Q: The target is an ester cyclase from a Solirubrobacterales bacterium.

Target sequence: MSSTINSSIDVALRTQLDYYGEGRYDLAEEVVTADYVDHEAPPGTPAGPEGANAVLRWLRGAFNDLSYQVKDAFGDGDRVAIRLITRGTHTGEFMGKPATGRSFEMEAIHLYRIENGRVAEHWAKRDDLALAHQIGLFE

Starting minibinder: MIKFRNIEEIRDFLRDFFENFDKEEMVAAIKSMSEEEREEYLKELRRDMRSMIKFVRSNPDLTDEEFEELMEEIEIMFLILFRLAYPML

A: All structures and binding outcomes here are a model's predictions, with nothing measured experimentally.

Q: The first round makes Tyr86Phe in the binder's C-terminal tail. What happens?

A: Predicted binding is essentially unchanged, so the starting design stays. Both rings lie against the target's Trp58 and Met95. Removing the hydroxyl costs a hydrogen bond to the backbone of target Gly96, which suggests that bond is dispensable.

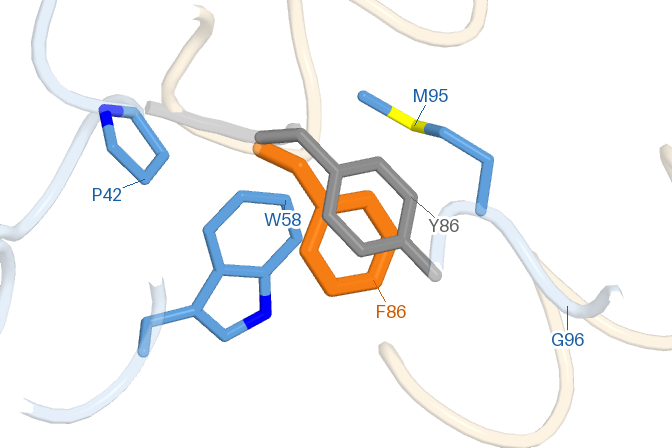
Tyr86Phe near target Trp58, Met95 and Gly96, with the old side chain gray, the new one orange and target residues blue. Throughout, dashed lines are the polar contacts of just the one model drawn; the text counts only contacts that most of the models share.

Q: What about Leu89Phe, at the tip of that tail?

A: It makes little difference to predicted binding and is not kept. Leucine sits in a hydrophobic pocket formed by target Leu59, Phe63, Phe104, Met106 and Leu131. The bulkier phenylalanine retains only Leu131, but reaches Phe94, Met95 and Asp128, and its backbone hydrogen-bonds to Arg126. The gains may offset the losses.

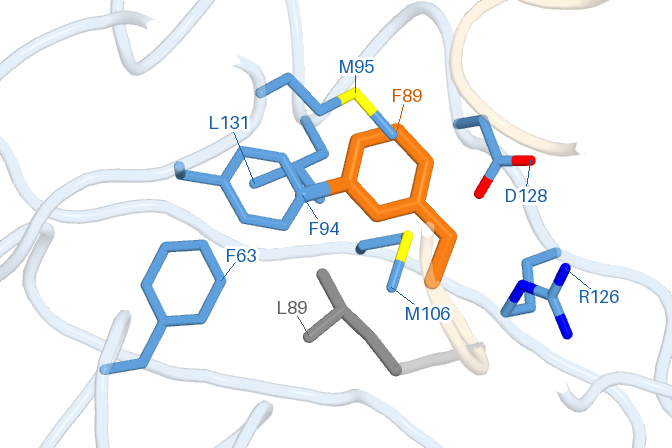
Leu89Phe with target Phe63, Phe94, Met95, Met106, Arg126, Asp128 and Leu131.

Q: How does Lys31Gln/Arg38Asn fare, in the binder's second and third helices?

A: Predicted binding holds about level, and the starting design remains. Glutamine rests against target Pro43 as lysine did. Arg38 only grazed Pro42 and Pro43 on that target loop, and asparagine makes no consistent contact. Neither positive charge appears essential here.

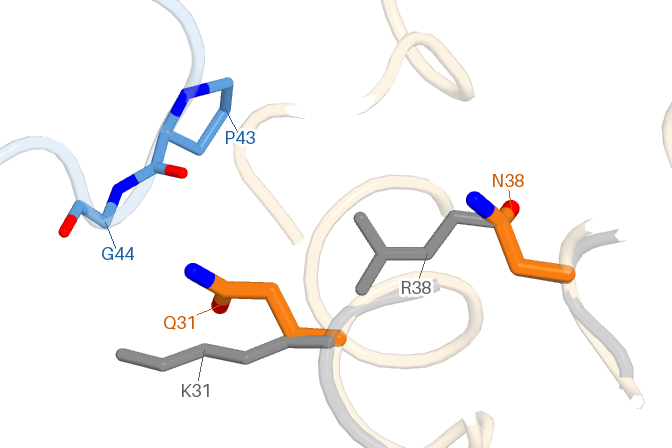
Lys31Gln/Arg38Asn near target Pro43 and Gly44, with the old binder laid onto the new pose.

Q: And Glu75Asp, in the fourth helix?

A: It is predicted to impair binding severely and is discarded. Glutamate hydrogen-bonds to target His133 and touches Phe138. Aspartate holds the same charge closer to the backbone, where it may be harder to accommodate, but the modelled pose is too uncertain to show a cause.

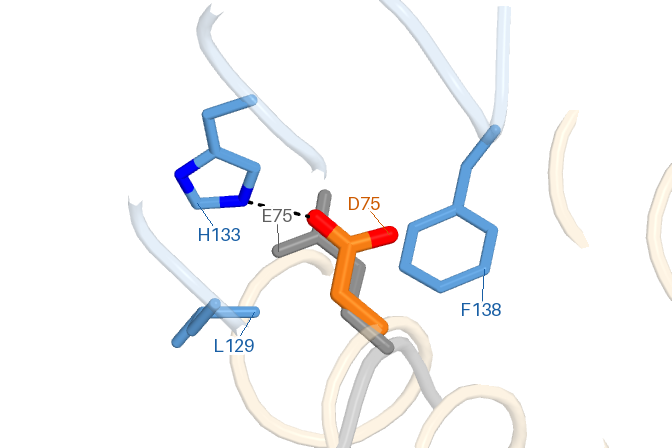
Glu75Asp beside target Leu129, His133 and Phe138.

Q: Back in the tail, what does Pro87Asn do?

A: The complex is predicted to be about as stable as before, so proline stays. Its ring meets target Pro42, Val55 and Trp58, while the polar asparagine touches Ala41 and Pro42. The contacts do not explain why leaving the hydrophobic pair costs so little.

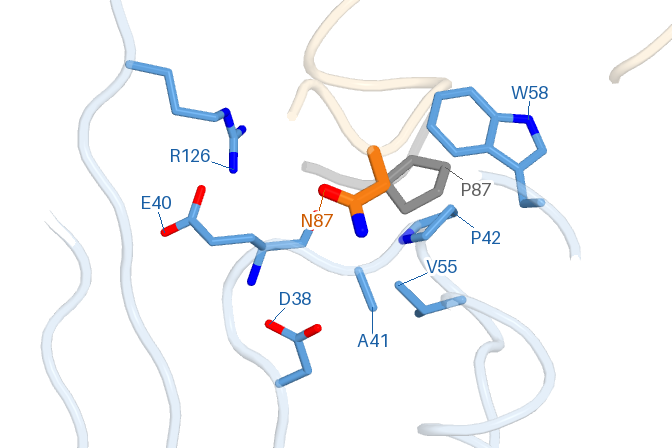
Pro87Asn among target residues including Ala41, Pro42, Val55 and Trp58.

Q: What follows from Met49Ala, in the third helix?

A: Predicted binding is stronger, making this the best design so far. Alanine still touches target Phe138, while binder Arg50 gains contact with target Glu139 and binder Tyr86 with target Phe94. A small, helix-favoring side chain may let the surrounding surfaces settle together.

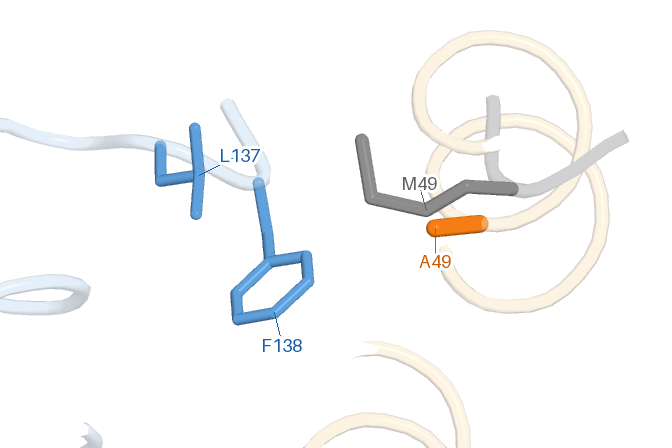
Met49Ala beside target Leu137 and Phe138.

Q: With Ala49 in place, what about Leu89Pro?

A: This is predicted to improve binding and is carried forward. Proline keeps leucine's partners in the target pocket, here including Leu66, and adds Phe94 and a backbone hydrogen bond to Arg126. Binder Met88 also gains contact with target Met95. The compact, rigid ring plausibly holds the tail in a shape that suits the pocket.

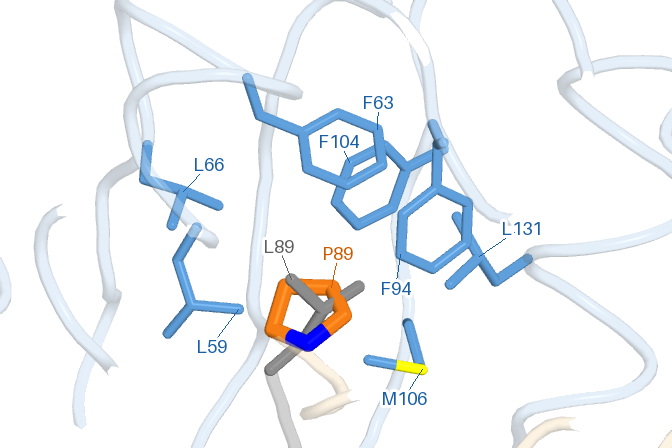
Leu89Pro with target Leu59, Phe63, Leu66, Phe94, Phe104, Met106 and Leu131.

Q: How does Lys43Gln/Phe78Leu, in the third and fourth helices, compare?

A: The pair is predicted to destabilize the complex and is dropped. Lysine only brushed target Glu93 and Gly96, and glutamine has no stable partner. Leucine still meets target Phe138, but binder Arg46 loses its contacts with target Lys97 and the Leu137 backbone. The smaller side chain at 78 may support this region less well, though the two substitutions cannot be separated.

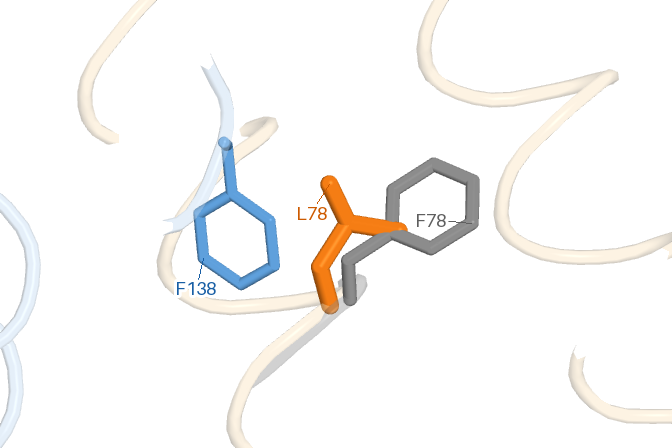
Phe78Leu beside target Phe138.

Q: What is the result of Ala49Glu/Pro89Val?

A: Predicted binding is weaker, so Ala49 and Pro89 stay. Glutamate puts a charge against the target's hydrophobic Phe138. Valine occupies much of the target pocket and adds Thr86, but gives up Phe94, Leu131 and the backbone bond to Arg126. Either change could account for the decline.

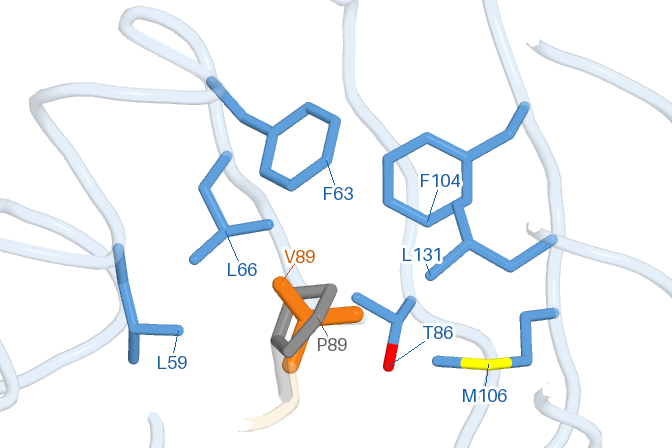
Pro89Val with target Leu59, Phe63, Leu66, Thr86, Phe104, Met106 and Leu131.

Q: Further along the third helix, what does Ile53Arg do?

A: It leaves predicted binding much the same and is not adopted. Arginine preserves isoleucine's contact with target Phe138 and adds a hydrogen bond to its backbone. Such a bond may bring little when water can satisfy the same groups.

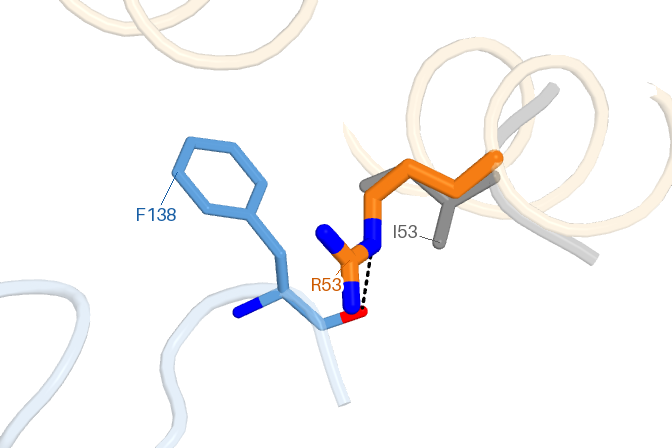
Ile53Arg beside target Phe138.

Q: And nearby Arg50Leu?

A: No clear change in binding is predicted, and arginine stays. Arginine touches target Glu139 and hydrogen-bonds to its backbone, whereas leucine leans against Phe138. A polar contact seems to be exchanged for a hydrophobic one of similar worth.

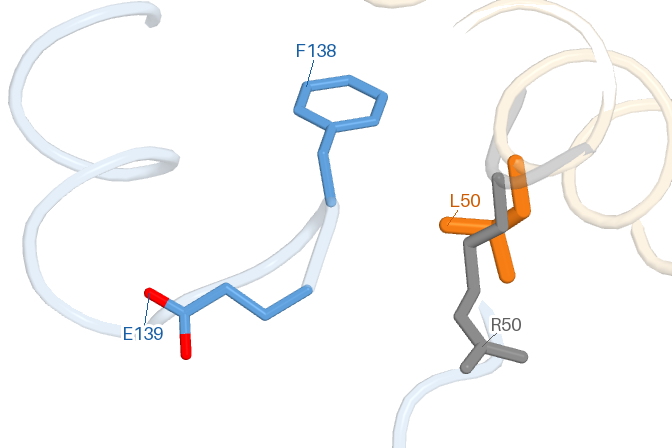
Arg50Leu with target Phe138 and Glu139.

Q: What happens with Glu75Ser/Phe82Ala, both in the fourth helix?

A: Together they are predicted to stabilize the complex, giving a new best design so far. Serine keeps target Phe138 but loses glutamate's contacts with Leu129 and His133, so the His133 hydrogen bond is evidently not required. Alanine keeps target Met95 while giving up Leu137 and Phe138.

Elsewhere, binder Ile76 reaches target Leu129, and binder Arg38 and Arg50 hydrogen-bond to the backbones of target Pro43 and Phe138, respectively. Less bulk may let the helices seat better, but neither substitution can be credited alone.

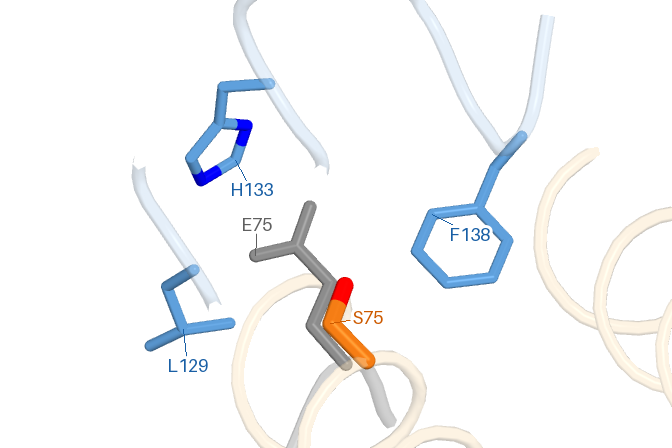
Glu75Ser with target Leu129, His133 and Phe138.

Q: On that design, what does Phe78Asn do?

A: Predicted binding is far weaker, so phenylalanine is retained. Its ring spans target Met95, Leu137 and Phe138, while the small, polar asparagine reaches only Phe138. The new contacts from binder Ile76 and the Arg50 bond to target Phe138 also disappear. This hydrophobic patch appears to need a large nonpolar partner, consistent with the earlier leucine variant.

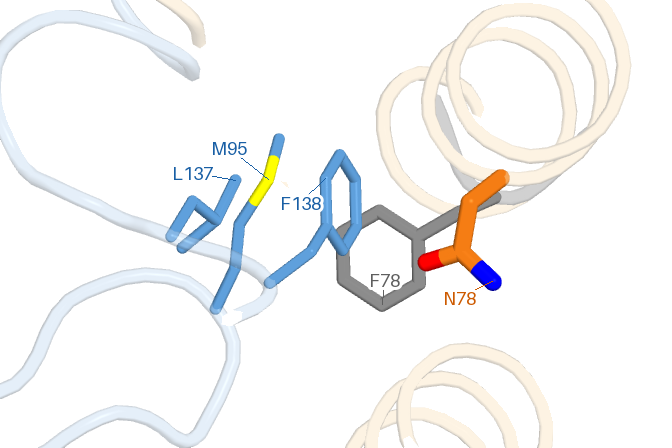
Phe78Asn with target Met95, Leu137 and Phe138.

Q: How about Arg83Met/Pro89Lys, in the fourth helix and tail?

A: The pair is predicted to destabilize the complex greatly and is set aside. Methionine touches target Trp58 and Met95 in place of arginine's salt bridge to Asp128. Lysine leaves the pocket altogether, making only a backbone hydrogen bond to target Arg57. Burying a charge in that pocket would probably be costly, though the lost salt bridge may also matter.

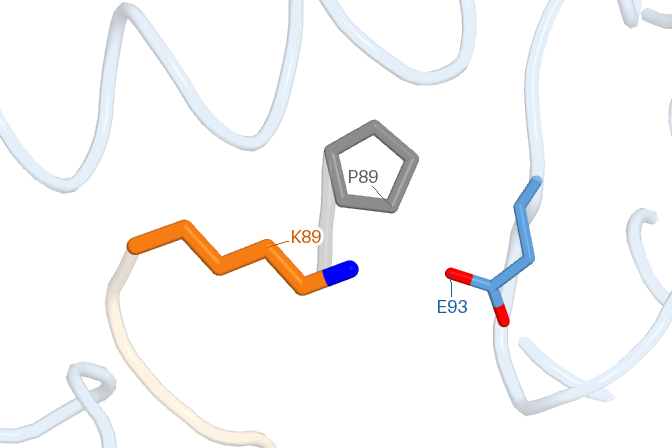
Pro89Lys with target Glu93, with the old binder laid onto the new pose.

Q: What does Leu84Tyr do, near the end of the fourth helix?

A: Predicted binding barely moves, so leucine stays. It only skims target Pro42 and Pro43, whereas tyrosine rests against Pro43, as binder Ile30 now does too. Extra contact at this edge seems to add little.

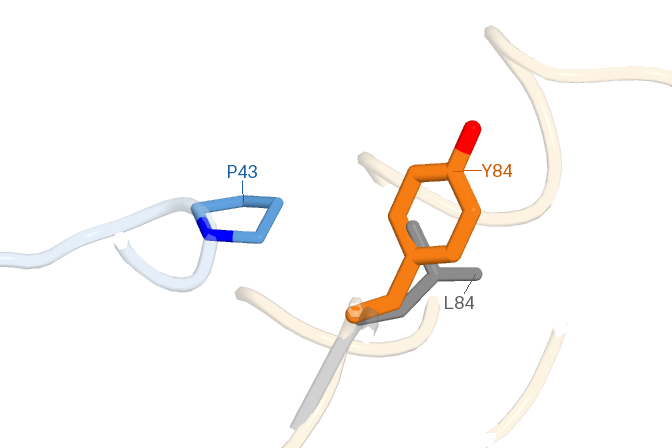
Leu84Tyr beside target Pro43.

Q: And its neighbor, Ala85Val?

A: That is predicted to impair binding and is not kept. Both side chains make only glancing contact with target Pro42, and binder Lys31 loses touch with target Gly44. The contacts offer little explanation, although branched valine generally suits a helix less well than alanine.

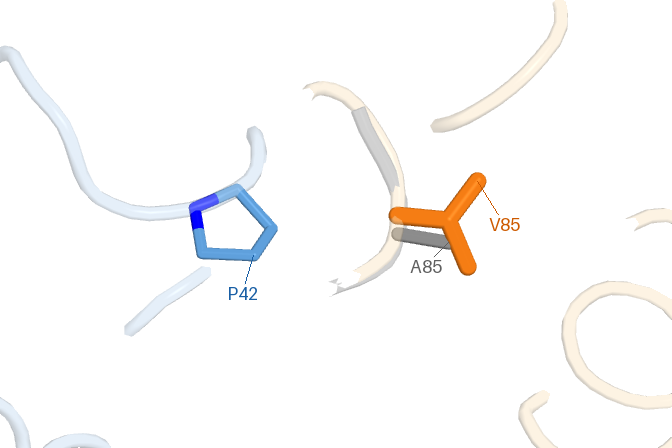
Ala85Val beside target Pro42.

Q: Which design is best overall?

A: The one carrying Met49Ala/Glu75Ser/Phe82Ala/Leu89Pro. Its predicted binding is far stronger than the starting design's, and its interface is modelled with confidence.

Final sequence: MIKFRNIEEIRDFLRDFFENFDKEEMVAAIKSMSEEEREEYLKELRRDARSMIKFVRSNPDLTDEEFEELMEEISIMFLILARLAYPMP

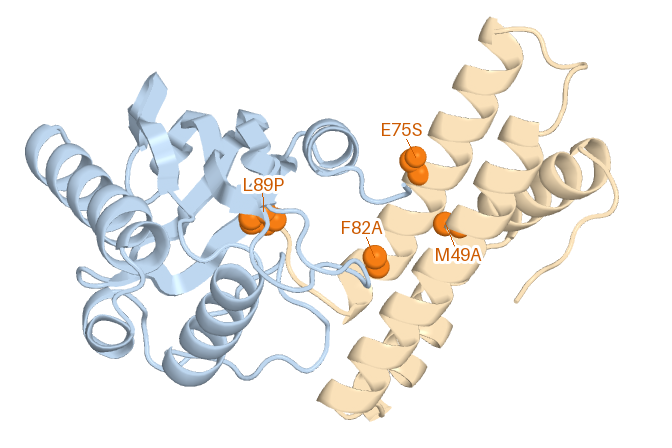
The whole final complex, with the target pale blue, the binder pale orange and side chains that differ from the start as orange spheres.

Q: What does this target want from a binder?

A: The predictions favor covering two hydrophobic sites. The target pocket around Leu59, Phe63, Phe104 and Met106 takes a nonpolar side chain at binder position 89, best of all a proline whose backbone bonds to target Arg126. The target patch of Met95, Leu137 and Phe138 favors a large aromatic at binder position 78, with small residues nearby: alanine at 49, and serine at 75 together with alanine at 82.

Around these sites, the best design sets binder Tyr86 against target Trp58 and pairs binder Arg83 with target Asp128. Binder positions 31, 38, 50, 53, 84, 86 and 87 tolerate the alternatives tried.

The predictions argue against aspartate at binder position 75, a small polar residue at 78 and valine at 85. Judging only from paired substitutions, they also discourage a charge at 49 or 89, and losing the salt bridge at 83.